# A minibinder on the strand edge of a DUF2726 protein

The starting design was an 80-residue minibinder modelled against a DUF2726 domain-containing protein from Helicobacter marmotae. Nothing was assayed; every structure and every effect on binding was a model's prediction.

Target: MALSNLCFFRRISNYESENLLSALLDEILLKDSFSSLCYAVHIPLSRLVNNVENLQEMAWIDFINNTLTHIDFVIYHKFNKKPILCIEVDGFIYHQNPKQQRRDTMKDRILEHYGIALLRLPTTGSQEARIIEERLNSLL

Starting binder: MLEINFLVIGDSQLEELAKKIFEEGKNSKEDEILIKVQAVESYVFKAKRYILRGFKDFLQEKYGIKLSKKELNDLKDIIN

Predicted complex (target, then binder):
């Protein structure tokens, strides 16, 4: 009887870092200056952009239409649903590989094409609230 | 690191595999999980699905994290 070996390894804190940022955003968006804003998590990129069929790059069209392609956090205007700021949580130092880097680069370029602001944050640090608030103030 | 070792030689072990991953993941304080499964060739694809089901259920129960079907399929490709 032949046996195959399967190996599955994951670092849980990558997922936990997103929960910590969610808690931080809950606090930030309680401020009066941000009372018209909400956020959502794991939003498909296809929901943030339009006229995708008119893009020149087939690779971009395929990337946007891939249902795994998502934005970690999207801060948006509560009533008109306009995206204000996308936030991506970069993983810890053990995580980056060329495939992920190419996906990140493509995501950056597509958001830039559509004029949607993006902030990339490390998973640790004491300054995230200030950075997010300053960026929101610059965009409002 | 949480290390889980398991042997699959028939259908009855598939549910046990998912349950073991769920329970041990839910109860662990570790930041990393390593799941090693030996499977009879005819059960390799099923074992991958049950590994991911146990992992998905543990993330959801312990952290409230929900993985989509597409995300689970991509994770399946990294099981060697």
């Amino acid at each position: 009887m032949a046996l195959s070996n399967l190996c599955f390894f994951r670092r849980i804190s990558n997922y936990e870092s997103e929960n910590l940022l969610s808690a931080l955003l809950d606090e930030i968006l309680l401020k009066d200056s941000f009372s018209s804003l909400c956020y959502a998590v794991h939003i498909p990129l296809s929901r943030l952009v339009n006229n995708v069929e008119n893009l020149q790059e087939m690779a971009w069209i395929d990337f946007i239409n891939n249902t795994l392609t998502h934005i970690d956090f999207v801060i948006y205007h509560k009533f008109n649903k306009k995206p204000i700021l996308c936030i991506e949580v970069d993983g810890f130092i053990y995580h980056q590989n060329p495939k992920q880097q190419r996906r990140d680069t493509m995501k950056d370029r597509i958001l830039e094409h559509y004029g949607i602001a993006l902030l990339r944050l490390p998973t640790t640090g004491s300054q995230e609230a200030r950075i997010i608030e300053e960026r929101l103030n610059s965009l409002l | 690191m949480l290390e889980i070792n398991f042997l699959v030689i028939g259908d009855s072990q598939l549910e046990e595999l998912a349950k073991k991953i769920f329970e041990e993941g839910k109860n662990s304080k570790e930041d990393e999980i390593l799941i090693k499964v030996q499977a009879v060739e005819s059960y390799v694809f099923k074992a991958k699905r049950y590994i991911l089901r146990g992992f998905k259920d543990f993330l959801q129960e312990k952290y409230g994290i929900k993985l989509s079907k597409k995300e689970l399929n991509d994770l399946k490709d990294i099981i060697n």

The binder's second strand paired with the target's N-terminal strand, with I33, I35, V37 and A39 making backbone hydrogen bonds to target R10, F8, L6 and S4, respectively. Its second helix covered target L6, F8, I12 and Y15.

Each variant was built on, and compared with, the best design so far, called the reference. Residues below are the binder's unless marked as the target's.

## The paired strand and its flanking helices

In I33→M + D74→F + I78→M, the original I33 lay against target R10, I78 touched target F8, and D74 had no lasting contact. The predicted consequence for complex formation was a large loss. No reliable pose emerged, and the three mutations could not be judged separately.

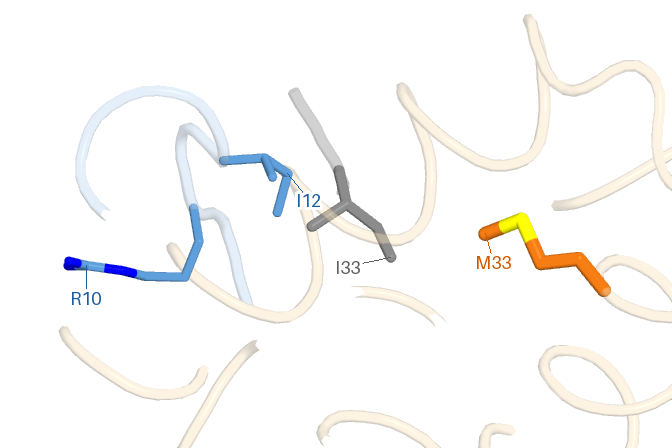
I33→M overlaid near target R10 and I12, with the old side chain gray, the new one orange and target residues blue. Dashes in these pictures mark polar contacts in a single prediction; only those that persist from model to model count as bonds in the text.

I9→V + K70→H + I79→A replaced a loop residue grazing target M1, an unengaged third-helix lysine, and an isoleucine resting on target F8. In a word, the prediction was neutral. V9 made no lasting contact, H70 met target H42, and A79 formed a backbone hydrogen bond with target C7. Gains and losses may have cancelled, and the reference stayed.

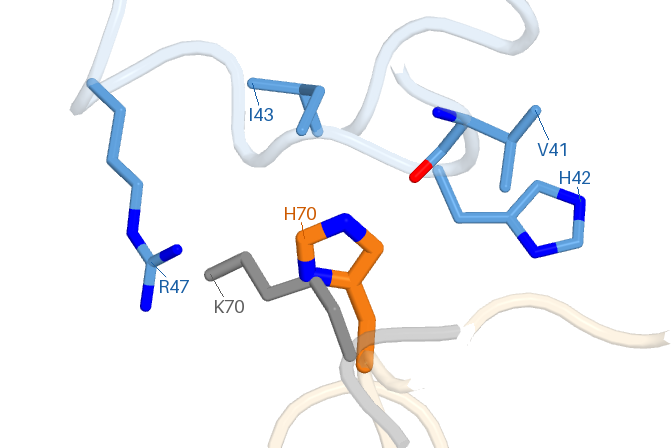
K70→H beside target V41, H42, I43 and R47.

A39→Y + F55→R + E71→Q involved the alanine paired with target S4, the second-helix ring covering target F8, R10 and I12, and an unengaged third-helix glutamate. It hurt predicted binding severely, leaving the complex uncertain. Placing arginine near target R10 may have caused repulsion, though it was not tested alone.

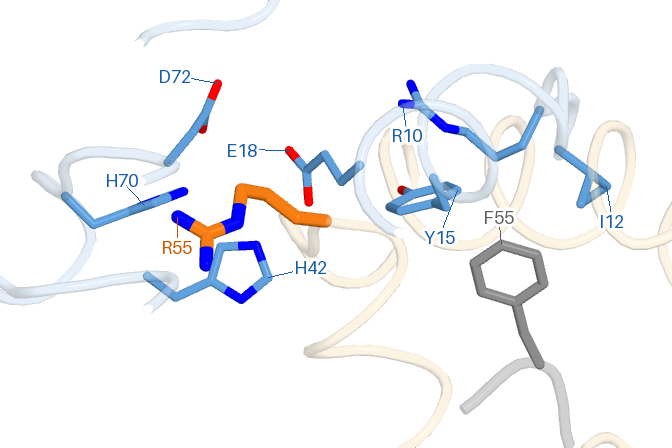
F55→R overlaid near target R10, I12 and Y15.

Before D31→G + E32→M + N80→L, D31 hydrogen-bonded to target I12 and S13, E32 lay on target F9 and formed a salt bridge with target R11, and the N80 backbone bonded to target C7. Predicted affinity fell steeply, with no dependable pose. Removing both carboxylates plausibly loosened the strand's polar end.

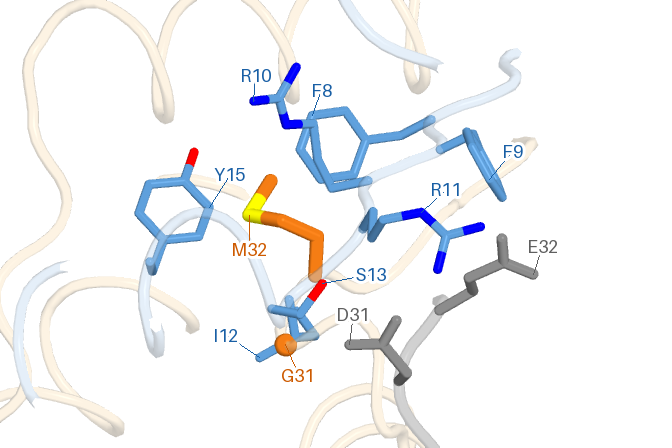
D31→G + E32→M overlaid near target R11, I12 and S13.

E32→G + F55→Q + L59→W altered that same salt bridge, the ring over target F8, and a helix leucine touching target I12 and Y15. The binder showed a large predicted loss in affinity and could not be placed reliably. Lost charge, added polarity and extra bulk were all possible causes.

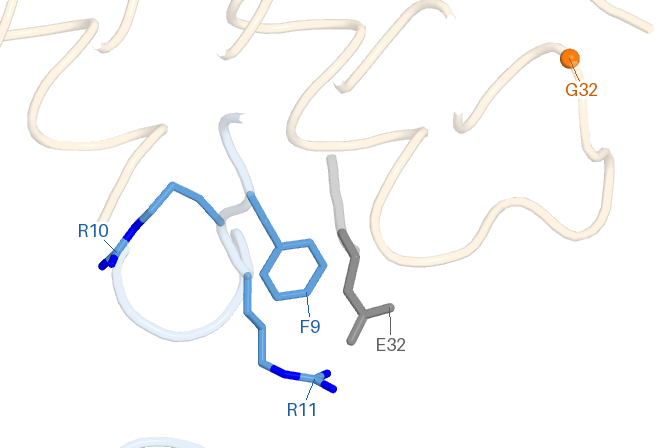
E32→G overlaid near target F9, R10 and R11.

A39→N + K48→Y + L75→D changed the partner of target S4, a second-helix lysine lying on target L6, and a third-helix leucine against target R10. The computed consequence was a large loss. With no trustworthy complex to inspect, it could not be assigned to any one mutation.

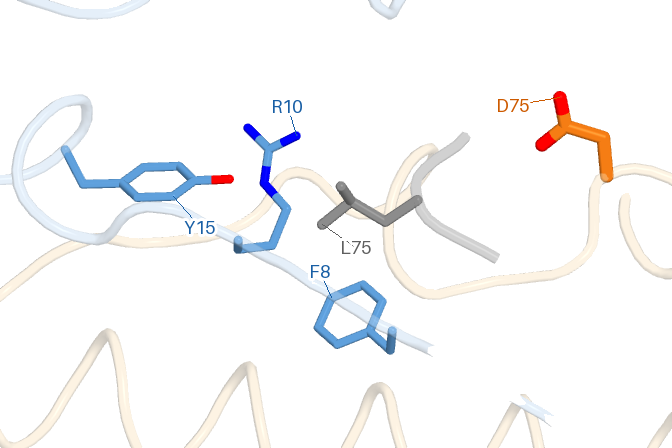
L75→D overlaid near target F8, R10 and Y15.

## The nonpolar face around target L6 and F8

F55→L alone replaced the ring spanning target F8, R10 and I12 with a smaller aliphatic group. The prediction was far worse, and the pose became uncertain. In this sequence background, the arrangement apparently relied on the ring's broad surface.

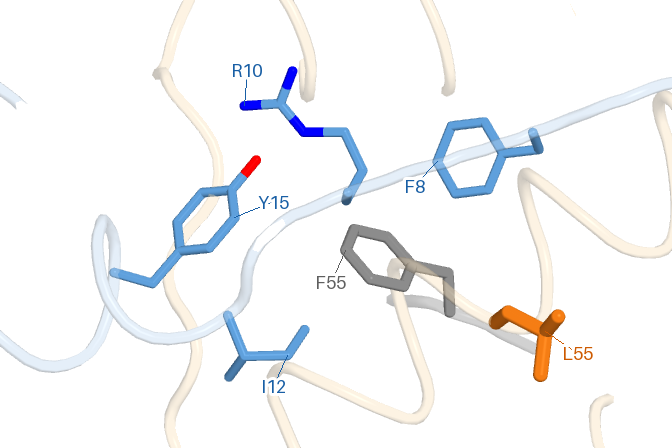
F55→L overlaid near target F8, R10, I12 and Y15.

I35→G removed a mid-strand side chain that rested on target F8, where the two backbones also paired. It badly hurt predicted binding, and no clear complex formed. Glycine keeps the hydrogen-bonding groups but is flexible and a poor strand former, so it probably weakened both pairing and packing.

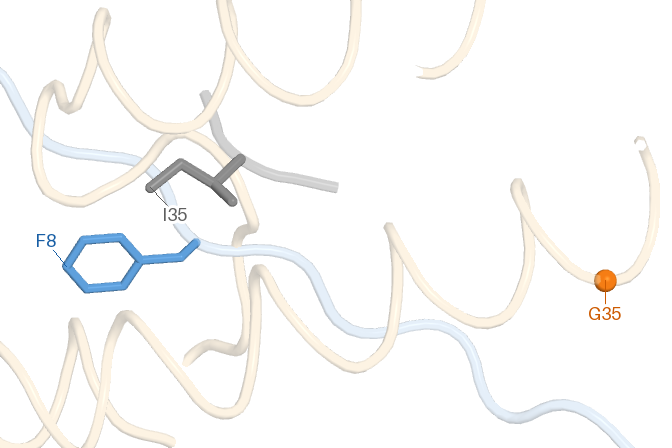
I35→G overlaid beside target F8.

V44→A trimmed a second-helix residue that only brushed target S4 and L6. Predicted affinity fell sharply, without a reliable pose. Such faint contacts did not explain the result; the valine may have supported the binder's own fold.

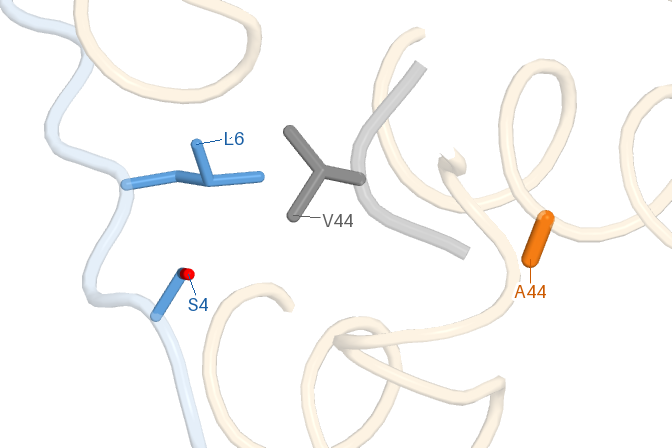
V44→A overlaid near target S4 and L6.

## Along the strand edge

E32→R + V37→L + A39→T changed the partners of target R11, L6 and S4; V37 had met target L6 through both backbone and side chain. The binder showed a large predicted loss and no settled placement. Reversing the charge opposite target R11 was a plausible, though unisolated, cause.

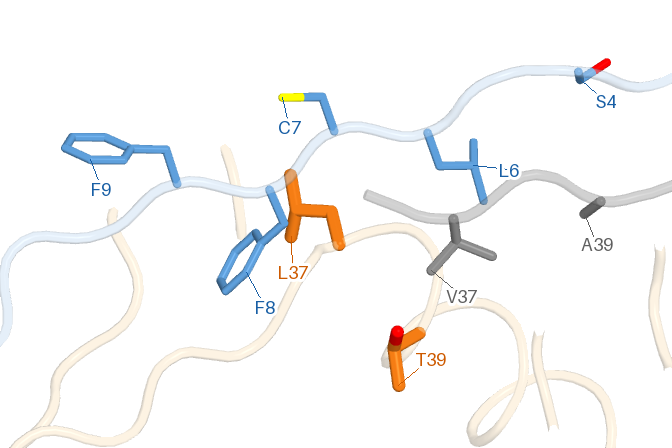
V37→L + A39→T overlaid near target S4, L6 and F8.

D31→Y + I33→Y + E71→F put aromatic rings in place of the aspartate bonded to target S13, the isoleucine on target R10, and the unengaged glutamate. The predicted consequence was again a large loss, with the pose unresolved. The neighbouring tyrosines may have crowded the strand's end.

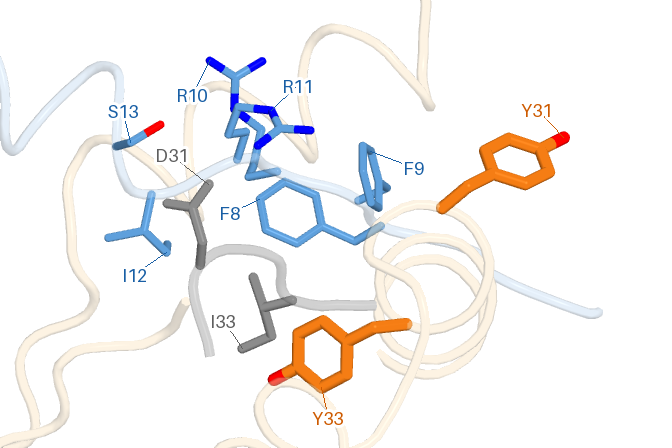
D31→Y + I33→Y overlaid near target R10, I12 and S13.

E32→D + L52→M + E71→M shortened the acid paired with target R11 and changed two helix residues lacking persistent target contacts. The prediction was much worse, with no credible complex. Keeping the negative charge was not enough: aspartate may have fallen short, or either methionine may have interfered.

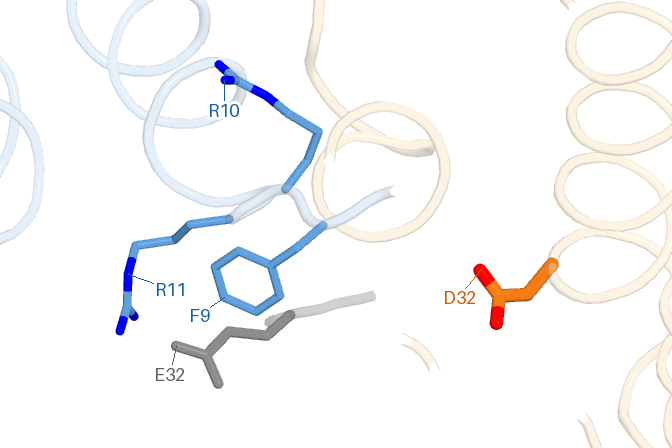
E32→D overlaid near target F9, R10 and R11.

## The third helix and the rim

L75→D, now alone, replaced the leucine against target R10 with an acid. It helped predicted binding, and this variant became the reference. D75 itself made no lasting target contact. Instead the pose shifted, and E71 gained a salt bridge with target R10 and both hydrogen-bonded to and lay against target Y15.

The benefit thus seemed indirect: removing the leucine may have let the helix settle with E71 facing the arginine. It also suggested that the earlier loss with L75→D involved A39→N, K48→Y or their combination with it.

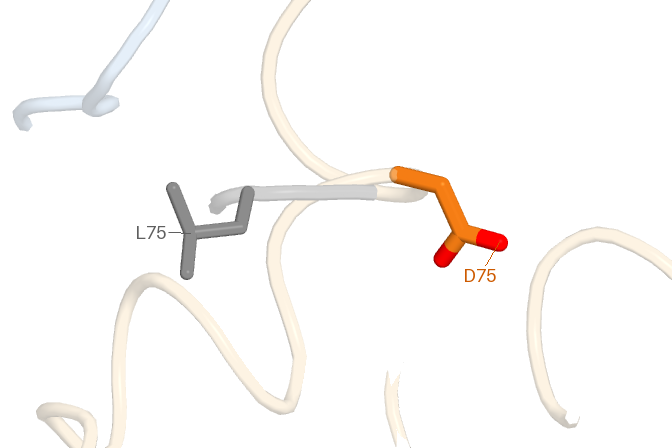
L75→D, with the old binder laid onto the new pose and no target residue close enough to draw.

L7→I changed the branching of a first-strand residue touching target L3. Predicted affinity fell far below the new reference, and the pose was indeterminate. That contact alone hardly explained it, though branching nearer the backbone may have disturbed local packing.

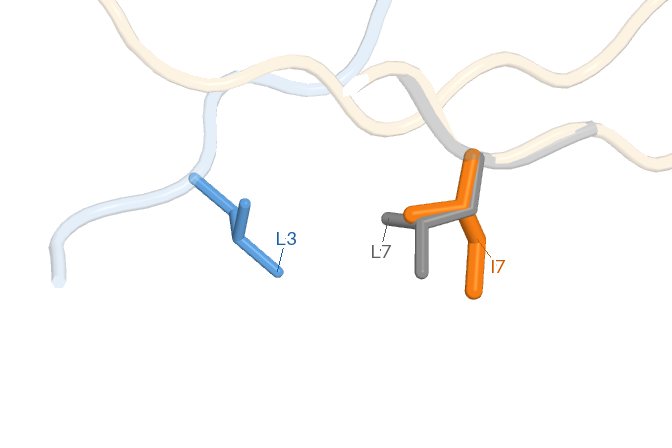
L7→I overlaid beside target L3.

K76→F replaced a third-helix lysine that had no regular target partner. The binder showed a plain loss in predicted affinity. F76 reached target F8 and I78 met target L6, but the pose moved: L34 left target L68, while E71 lost its bonds to target R10 and Y15 and approached the like-charged target E18. The new nonpolar contacts apparently cost more than they returned.

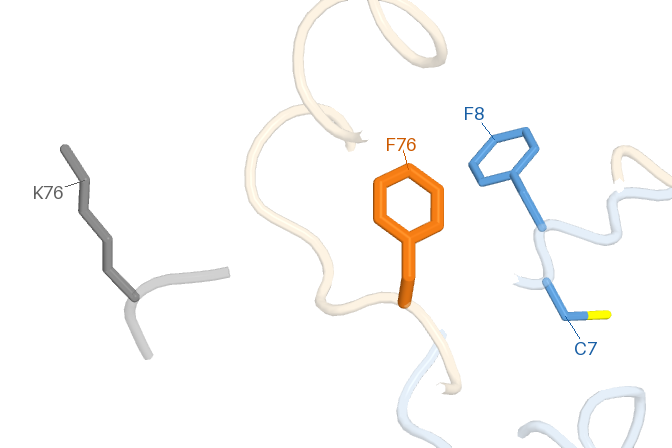
K76→F beside target C7 and F8, with the old binder laid onto the new pose.

V37→I + L67→W + E71→Y enlarged the valine on target L6, a loop leucine on target Y15, and the glutamate now engaging target R10, Y15, V41 and H42. The computed consequence was a large loss, with no firm pose. Tyrosine could not preserve the salt bridge, although the other mutations may have contributed.

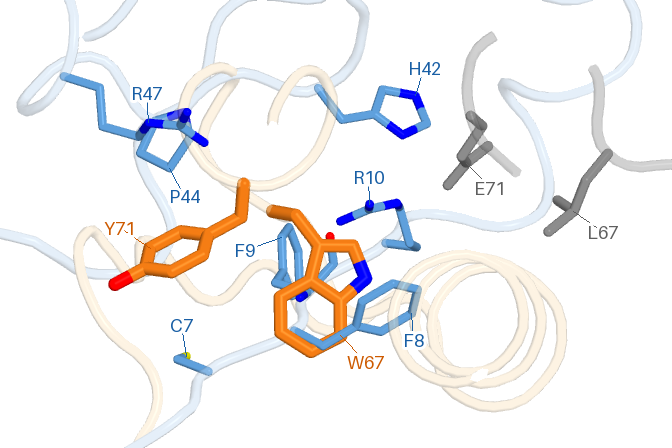
L67→W + E71→Y overlaid near target R10, H42 and R47.

## Where the strand meets the second helix

E41→M replaced a second-helix glutamate that only skimmed target A2 and S4. The prediction was far worse, and the complex was poorly defined. The contacts offered little explanation, although an acid near a helix's N-terminus can stabilize it.

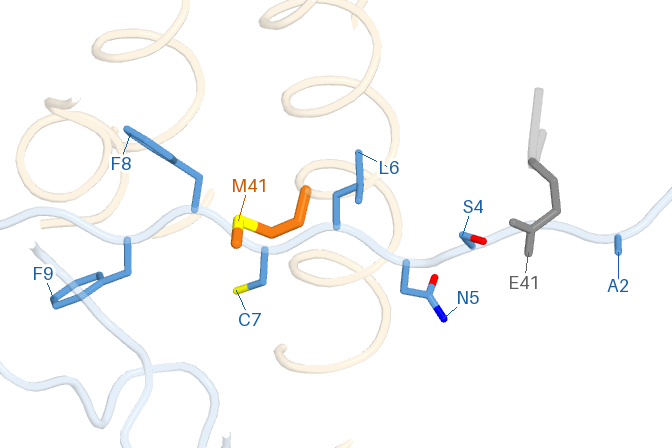
E41→M overlaid near target A2, S4 and L6.

A39→V + F55→L + I78→E changed the alanine paired with target S4, the ring now on target F8, R10 and Y15, and a loop isoleucine now on target L48 and Y76. It helped predicted binding greatly, and this variant became the reference.

V39 kept its backbone bond and added side-chain contact with target S4 and L6. L55 only grazed target F8, as E78 did target Y76 and K81. Elsewhere, E41 gained a backbone bond to target A2, K48 reached target F8 and M1 reached target L68, while I35, V37 and Q38 lost packing against target F8, L6 and L3, respectively.

Valine favors strands and may have helped extend the pairing, but no mutation was isolated here. F55→L had been strongly unfavorable alone in the starting design, so its effect evidently depended on context.

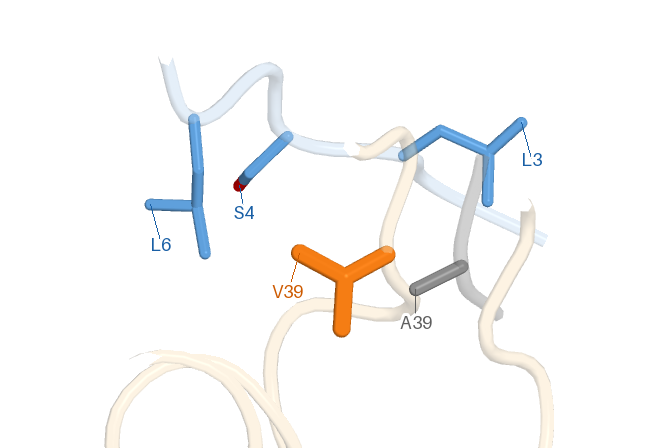
A39→V beside target L3, S4 and L6.

## The assembled interface

The best design overall carried A39→V + F55→L + L75→D + I78→E. It was predicted to bind far better than the start, with a confidently modelled interface.

Final binder: MLEINFLVIGDSQLEELAKKIFEEGKNSKEDEILIKVQVVESYVFKAKRYILRGLKDFLQEKYGIKLSKKELNDDKDEIN

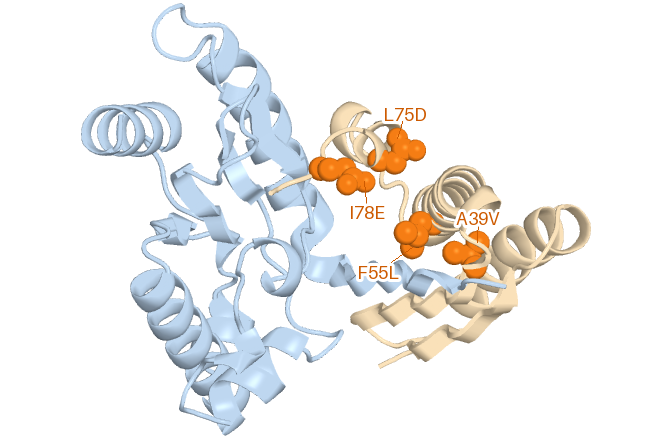
The final complex, with the target pale blue, the binder pale orange and side chains differing from the start as orange spheres.

The predictions favored continuous backbone pairing from target A2 to I12, with β-branched residues at binder positions 33, 35, 37 and 39. Nonpolar cover came from I51, L52 and the K48 side chain around target L6 and F8, and from F58, L59, Y63, I65 and L67 around target I12 and Y15. At the tail, I79 lay against target L48, V74, Y76 and P83.

The favored designs set acids opposite target S13, R11 and R10, at positions 31, 32 and 71, although these were only ever mutated in combinations. Aspartate was preferred to leucine at 75, seemingly by enabling the E71 contacts.

The predictions disfavored glycine at 35, phenylalanine at 76, and shrinking F55 alone in the starting background. They also argued for keeping L7, E41 and V44, where sparse contact with the target did not mean freedom to mutate.